# Fitting an antibody to an acidic face of a MoaD/ThiS protein

How does an antibody hold a surface where carboxylates surround a few small hydrophobic side chains? Charged groups give up their water reluctantly, and there is little oily surface to bury in return. That was the problem posed by our target, a MoaD/ThiS family protein from Pedobacter.

Here is the target: MKIKMYAVLKDYFPNTLEIASDIKAISELQKVLEDQNPSAKAILKLSRFAVDDAFVSLDFALKGGETISVIPPSSGG

And here is the starting antibody Fv: VH: QVQLQHSGGGLEQPGGSLRISCAASGFSLDDFDTSWVRQAPGKGLQWVSTILSGDDSTHYADSVRGRFTVSRDTSKNMVYLQMNSLRVEDTALYYCVKLNSDESFWGQGTLVTVSS VL: DIQMTQSPATLSVSPGETVTLSCRASQSVSKYLAWYRHKAGQAPMILVSGATKLASGAPARFSGSGYGTEFTLTITSLQSEDFAVYYCLQILYIPLTFGQGTKVEVK

Computed backbone of the complex, before any changes:
């Protein structure tokens, strides 16, 4: 699956990440990102996740191969 | 029973081409990523390529990118590895593998030998 | 790319001993690490998945521990079939990467 980082998250992660593992839910993806860069933990907890251009909850089930966007909070947005 | 049955190995010359295949039973290739892993004589295990279940996205090790193509025929539950521009260093036992975080299933492997 | 480093490279032991094999990742792979036993002439056999979960069909003498970058496989009371090469594999990031292997051989 492909993970796209938006806005301030590009300061913490590459613009895109390629994940081959069968991560089963968005909550698992959030934990993976926190483990990769603990400094981003606070902003990740405030961020929203979109799968194929639709916002989803943390318990959203993943099948693999999705494109997931990680969108931090924005005052303009 | 989950099984992965190999076919298509053999001897080829450098610069030649060969297609190897893997038949899955006991699970659908629509639901799982499939990987190719190889072992050259006297060497360890090396990842070669993966085809993702969702959108059929393909990924390759740098050593094979541009020369090898992984594909899937879900109606026949088959995975293929097309190997072009073969090199002597591609000589290996090739496994198709269903990999995920909880389990793996390996075929018996098929031998590909590249020599002049 | 994530480098997976196994230690020791070779381990000479007697049947019935308890051994610990190590695997280190160059960056966090969270729990997404597997351990395999590979005997010559056979397909690799998964022993541990998700860093700590004993795989279905794997003998109970195997156990895994670790998270993030540091992982271990423990084999209690080595049996004759355990003299083999052991690999760790990270399956979180592309490219997938194996460790170079640890050979466990009879003393």
């Amino acid at each position: 699956m492909k993970i796209k980082m938006y806005a301030v998250l590009k300061d913490y992660f590459p613009n895109t990440l390629e994940i081959a593992s069968d991560i089963k839910a968005i909550s698992e993806l959030q934990k993976v990102l926190e483990d990769q860069n603990p400094s981003a933990k606070a902003i990740l907890k405030l961020s929203r996740f979109a799968v194929d251009d639709a916002f989803v909850s943390l318990d959203f089930a993943l099948k693999g191969g999705e494109t997931i966007s990680v969108i931090p909070p924005s005052s303009g947005g | 029973q989950v099984q992965l049955q190999h076919s298509g190995g053999g001897l080829e010359q450098p610069g030649g081409s060969l297609r190897i295949s893997c038949a899955a039973s006991g699970f659908s290739l629509d639901d799982f990523d499939t990987s190719w892993v190889r072992q050259a004589p006297g060497k360890g295990l090396q990842w070669v390529s993966t085809i993702l279940s969702g959108d059929d996205s393909t990924h390759y090790a740098d050593s094979v990118r541009g020369r090898f193509t992984v594909s899937r025929d879900t109606s026949k539950n088959m995975v293929y590895l097309q190997m072009n521009s073969l090199r002597v260093e591609d000589t290996a036992l090739y496994y198709c593998v269903k990999l995920n975080s909880d389990e793996s299933f390996w075929g018996q492997g098929t031998l590909v030998t590249v020599s002049s | 790319d994530i480098q997976m480093t196994q230690s020791p490279a070779t381990l000479s032991v007697s049947p019935g001993e308890t051994v610990t094999l190590s695997c280190r990742a160059s960056q966090s792979v969270s729990k997404y690490l597997a351990w395999y036993r590979h005997k010559a002439g056979q397909a690799p056999m998964i022993l541990v998945s998700g860093a700590t979960k004993l795989a279905s069909g794997a003998p109970a003498r195997f156990s895994g521990s670790g998270y993030g970058t540091e992982f271990t496989l423990t084999i209690t009371s080595l049996q004759s079939e355990d003299f083999a090469v052991y690999y760790c594999l990270q399956i979180l990031y592309i490219p997938l990467t194996f460790g170079q292997g640890t050979k466990v051989e009879v003393k």

Every verdict on binding is a prediction drawn from a modelled interface, so neither structures nor outcomes were measured. Antibody residues carry HC or LC for the heavy or light chain, numbered sequentially along each, and unprefixed residues belong to the target. Each mutant was built on and compared with the baseline, the best design so far.

At the start, the third LC loop made backbone hydrogen bonds with E18, A20 and S21. The first LC loop met the helix bearing E28, V32 and D35, while the HC reached E18, D22 and G65.

## 1. HC D33Y, LC S30A, LC Y93F

With HC D33Y, LC S30A and LC Y93F, the mutant ranked far worse. Both LC substitutions removed a hydroxyl, and the hydrogen bonds to D35 and Q36 went with them. New packing on A20 and salt bridges elsewhere apparently could not compensate.

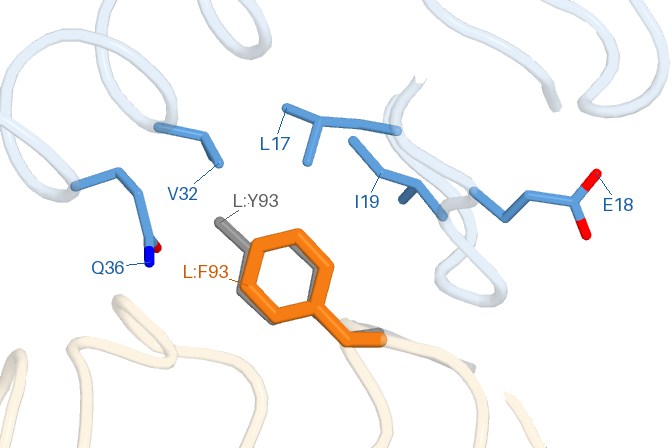
LC Y93F near I19 and Q36, with the old side chain gray, the new one orange and target residues blue. Only one of the repeated predictions is pictured each time, with dashes for its possible hydrogen bonds; the text follows the consensus of the predictions, so the two can differ.

## 2. HC D33Y, HC G54Y, LC I94A, LC L96D

Combining HC D33Y, HC G54Y, LC I94A and LC L96D made the modelled interaction far weaker. No reliable pose emerged, so contacts could not explain it. Trimming LC I94, which had rested on E18 and A20, and adding a carboxylate near an acidic surface were plausible costs.

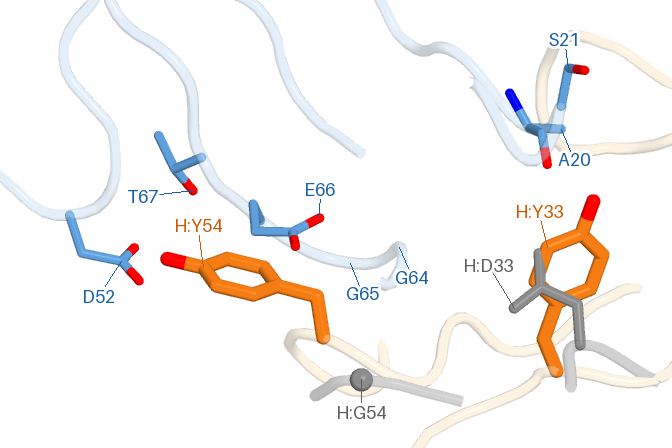
HC G54Y and HC D33Y, laid onto the earlier pose near A20, G64 and G65.

## 3. HC D33K, HC L52F, HC D55P, LC Y32F

HC D33K, HC L52F, HC D55P and LC Y32F gave what was expected to be a weaker binder. The lysine formed a salt bridge with D22, but HC S101 lost its hydrogen bonds to that residue. LC F32 kept S21 while giving up V32 and, lacking a hydroxyl, the bond to E28.

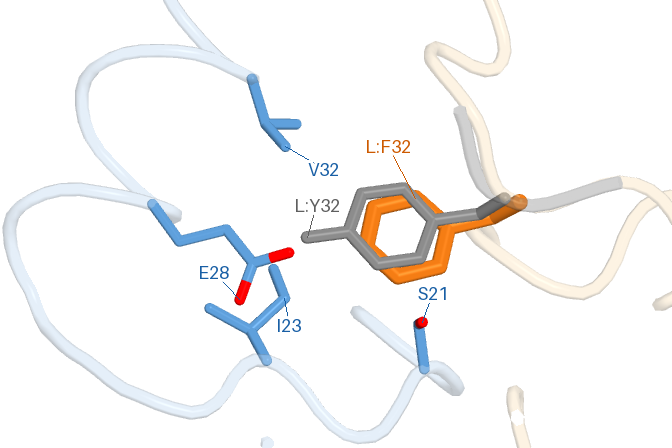
LC Y32F beside S21, E28 and V32.

## 4. HC G54A, HC N100S, LC Q27M, LC S28P

The mutant carrying HC G54A, HC N100S, LC Q27M and LC S28P ranked worse. The shorter HC S100 only grazed D22, LC P28 loosened its contact with D35, and LC S30 lost its bond there. Proline may have distorted the loop facing the helix.

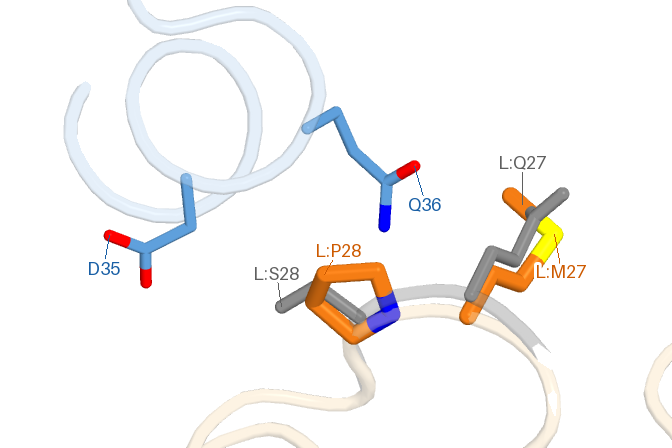
LC S28P and LC Q27M beside D35 and Q36.

## 5. HC D33Y, HC N100I, HC D102S, LC Y93N

After HC D33Y, HC N100I, HC D102S and LC Y93N, the modelled interaction became much weaker. LC N93 still bonded to Q36 but no longer covered I19, suggesting that nonpolar contact mattered there. HC I100 left D22, and the bond from LC S30 to D35 disappeared again.

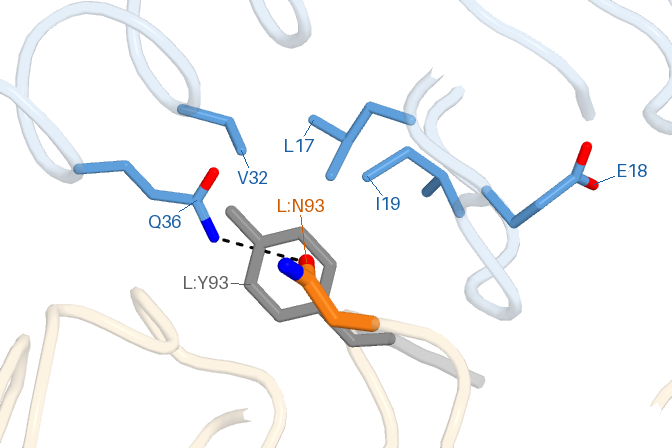
LC Y93N near I19 and Q36.

## 6. HC N100R, LC Y32E, LC L92F

Next came HC N100R, LC Y32E and LC L92F, which together ranked far worse. The complex could not be placed with confidence. One possible cause was the glutamate, which put negative charge where LC Y32 had bonded to E28.

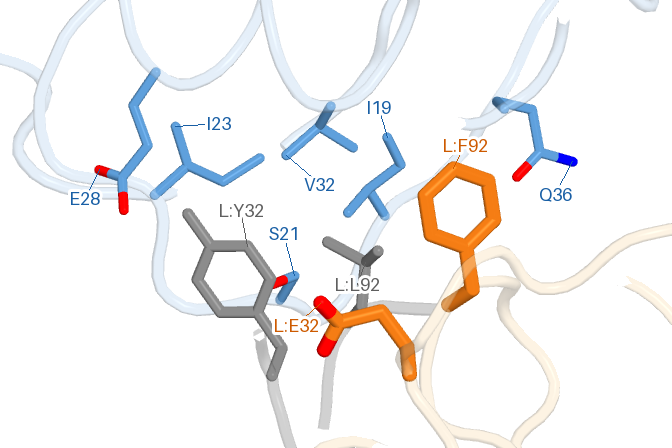
LC L92F and LC Y32E with I19, E28 and V32.

## 7. HC D33N, HC D55S, LC Y93L

With HC D33N, HC D55S and LC Y93L, the mutant was expected to be a stronger binder and became the baseline. Unlike aspartate, HC N33 could donate a hydrogen bond to the A20 backbone, and did. LC L93 gave up the tyrosine's bond to Q36 and only brushed I19, but the LC S28 backbone picked up Q36. Shedding two negative charges may also have helped.

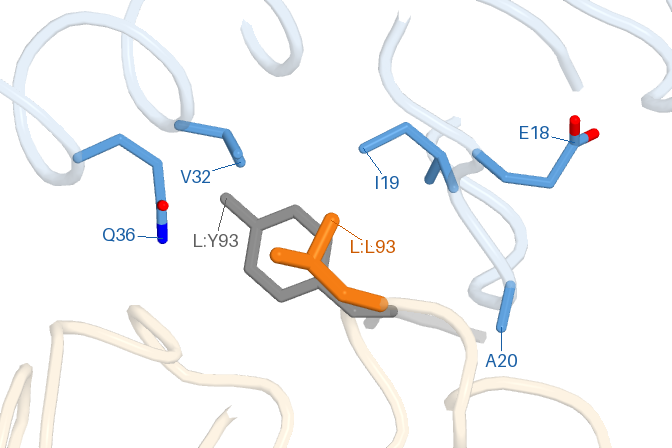
LC Y93L among E18, I19, A20 and Q36.

## 8. HC T58P, LC I91Y, LC I94M

Adding HC T58P, LC I91Y and LC I94M strengthened the modelled interaction, and all three were carried forward. Both LC positions kept their backbone bonds, while the tyrosine added packing against S21 and the methionine still lay on E18 and A20. Nearby, LC L93 settled onto I19 and LC Q27 bonded to Q36. HC P58 made no lasting contact.

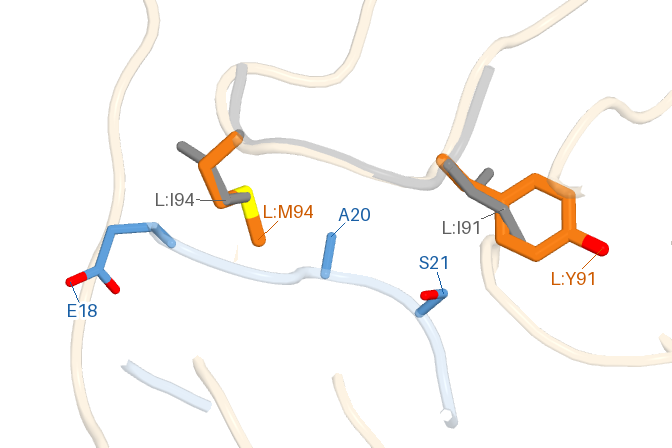
LC I94M and LC I91Y along E18, A20 and S21.

## 9. HC L52E, HC D56G, HC S101G, LC A51G

HC L52E, HC D56G, HC S101G and LC A51G ranked better as a set, giving a new baseline. None of the old residues had held the target steadily. HC E52 now bonded to the M1 backbone, though it sat near the similarly charged E18. That bond may have outweighed the repulsion, or the glycines may have relaxed the loops.

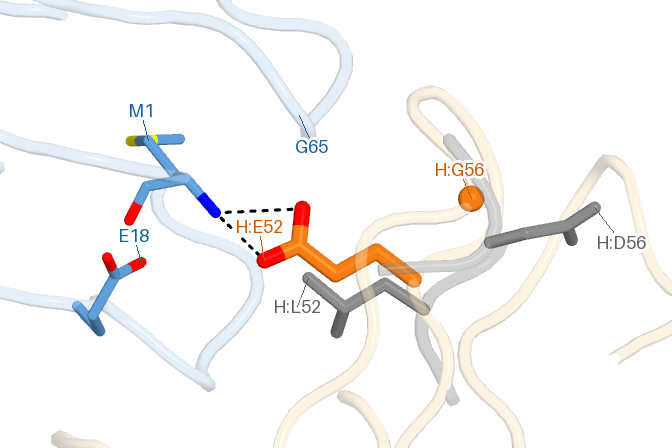
HC L52E and HC D56G near M1, E18 and G65.

## 10. HC N33F, HC G101P, LC S30L, LC Y91R

The mutant with HC N33F, HC G101P, LC S30L and LC Y91R was expected to be a far weaker binder. LC L30 traded a hydrogen bond to D35 for packing along the helix, and LC R91 lost the ring's contact with S21. Covering a carboxylate without offering it a partner was probably costly.

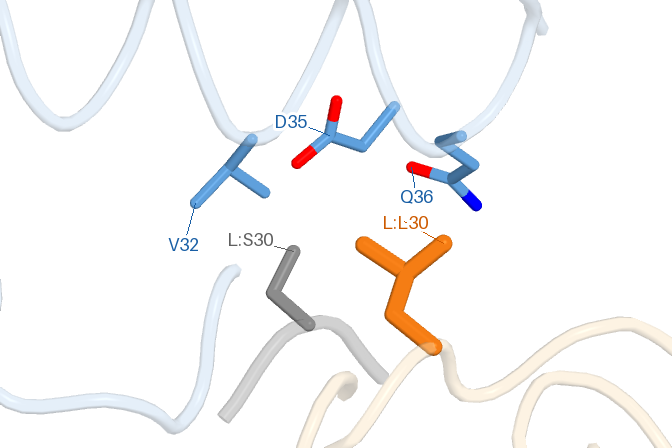
LC S30L against V32, D35 and Q36.

## 11. HC H59T, LC S28R, LC Y91T

Under HC H59T, LC S28R and LC Y91T, the modelled interaction got weaker. The arginine gained a salt bridge with D35, but LC Y67 lost its bond to D35 and LC Q27 its bond to Q36. The two small threonines also surrendered packing on E18 and S21, so the arginine could not be judged alone.

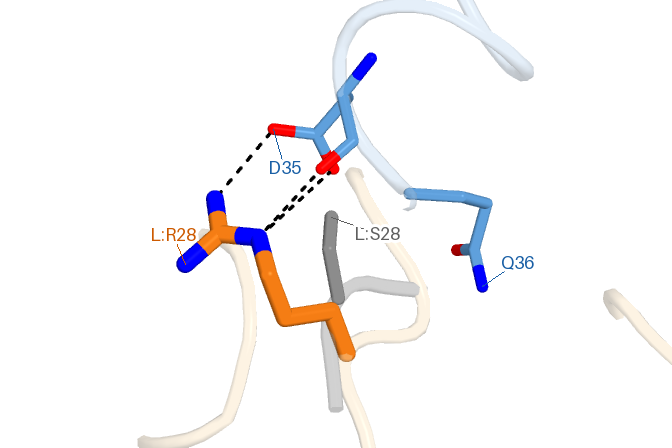
LC S28R beside D35 and Q36.

## 12. HC L29V, HC D30S, LC K53T

HC L29V, HC D30S and LC K53T left the ranking essentially unchanged, and the baseline stood. None of these positions engaged the target steadily, before or after.

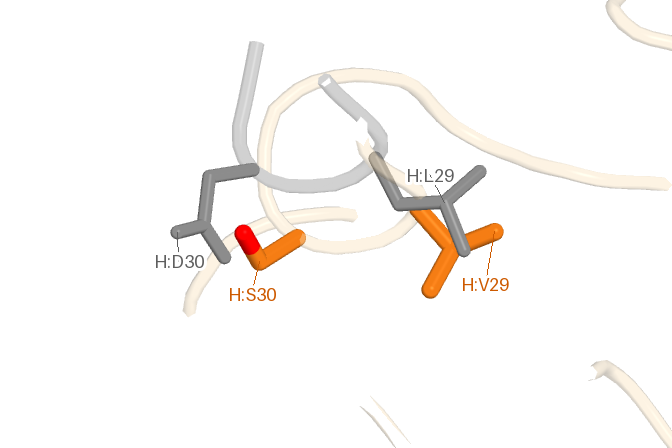
HC L29V and HC D30S, with no target residue close enough to draw.

## 13. LC Y32S, LC Y91P, LC L92N

With LC Y32S, LC Y91P and LC L92N, the design ranked much worse. The antibody adopted a different pose, with these positions leaving A20, S21 and V32 for the region around Y12 and I43. Losing three large side chains, and introducing a proline into a backbone-bonded loop, probably undid the original fit.

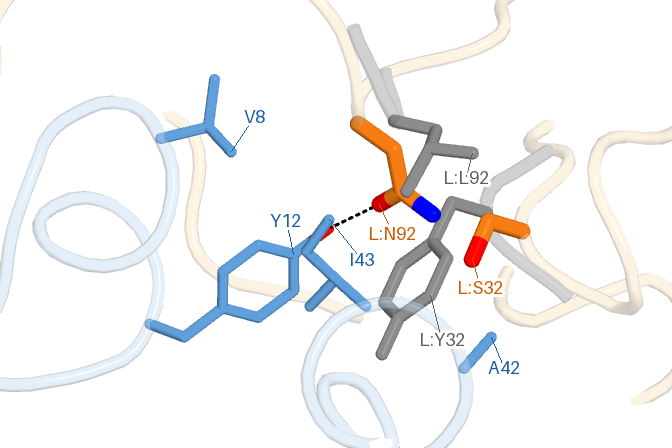
LC L92N and LC Y32S near Y12, A42 and I43, with the old binder laid onto the new pose.

## 14. HC N33I, HC G101K, LC L93E

HC N33I, HC G101K and LC L93E greatly weakened the modelled interaction. Like the earlier asparagine, LC E93 bonded to Q36 but abandoned I19. HC K101 reached D22 while approaching the positive K24, and the bonds made by HC E52, LC Q27 and LC S30 were lost.

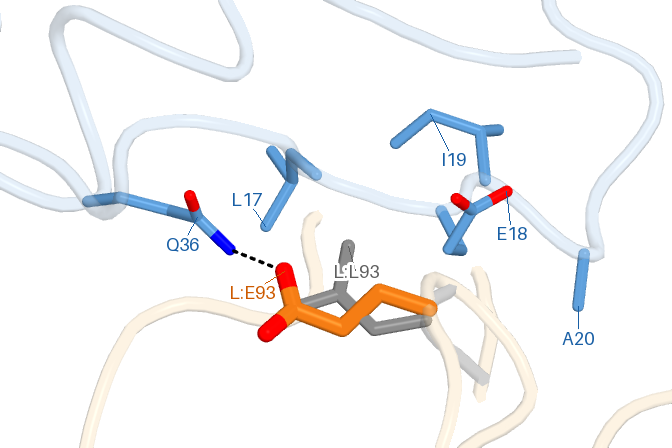
LC L93E near E18, I19 and Q36.

## 15. HC E52V, HC G101Y, LC L92W

From HC E52V, HC G101Y and LC L92W came a mutant expected to be a much weaker binder. The tryptophan kept the backbone bond to A20 and added contacts with I19, I23 and Q36, while HC Y101 lay against D22 and K24. Yet HC V52 lost the M1 bond, and LC Q27 and LC S28 let go of the helix, perhaps displaced by the bulky indole.

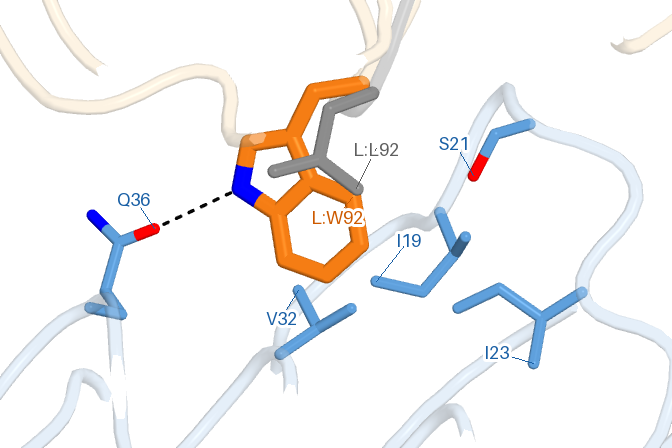
LC L92W among I19, I23, V32 and Q36.

## What this target wants

The best design was mutant 9, which also carried the substitutions of mutants 7 and 8. It ranked far better than the start, with a confidently predicted interface.

Its sequence was: VH: QVQLQHSGGGLEQPGGSLRISCAASGFSLDDFNTSWVRQAPGKGLQWVSTIESGSGSPHYADSVRGRFTVSRDTSKNMVYLQMNSLRVEDTALYYCVKLNGDESFWGQGTLVTVSS VL: DIQMTQSPATLSVSPGETVTLSCRASQSVSKYLAWYRHKAGQAPMILVSGGTKLASGAPARFSGSGYGTEFTLTITSLQSEDFAVYYCLQYLLMPLTFGQGTKVEVK

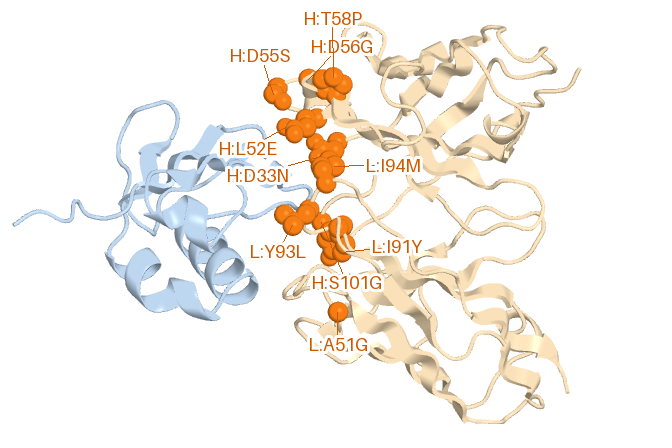
The final complex, with the target pale blue, the binder pale orange and side chains that differ from the start as orange spheres.

Because substitutions always came in groups, the lessons for single positions are inferences. The predictions favored an interface carried by the LC, with the backbones of LC Y91, LC L92 and LC M94 bonded to S21, A20 and E18. They favored tyrosines at LC 32 and LC 91 against S21, and leucines at LC 92 and LC 93 over V32 and I19. The helix residues D35 and Q36 were best served by neutral hydrogen-bonding partners: LC Q27, LC S28, LC S30 and LC Y67. The HC contributed a modest asparagine at 33, a glutamate at 52 reaching M1, and a histidine at 59 against E18.

The predictions disfavored mutants with larger or hydrophobic residues at HC 33, aromatics at LC 92, asparagine or glutamate at LC 93, or no hydroxyl at LC 30. Extra salt bridges and packing did not rescue designs that broke hydrogen bonds to the helix and left it with fewer partners.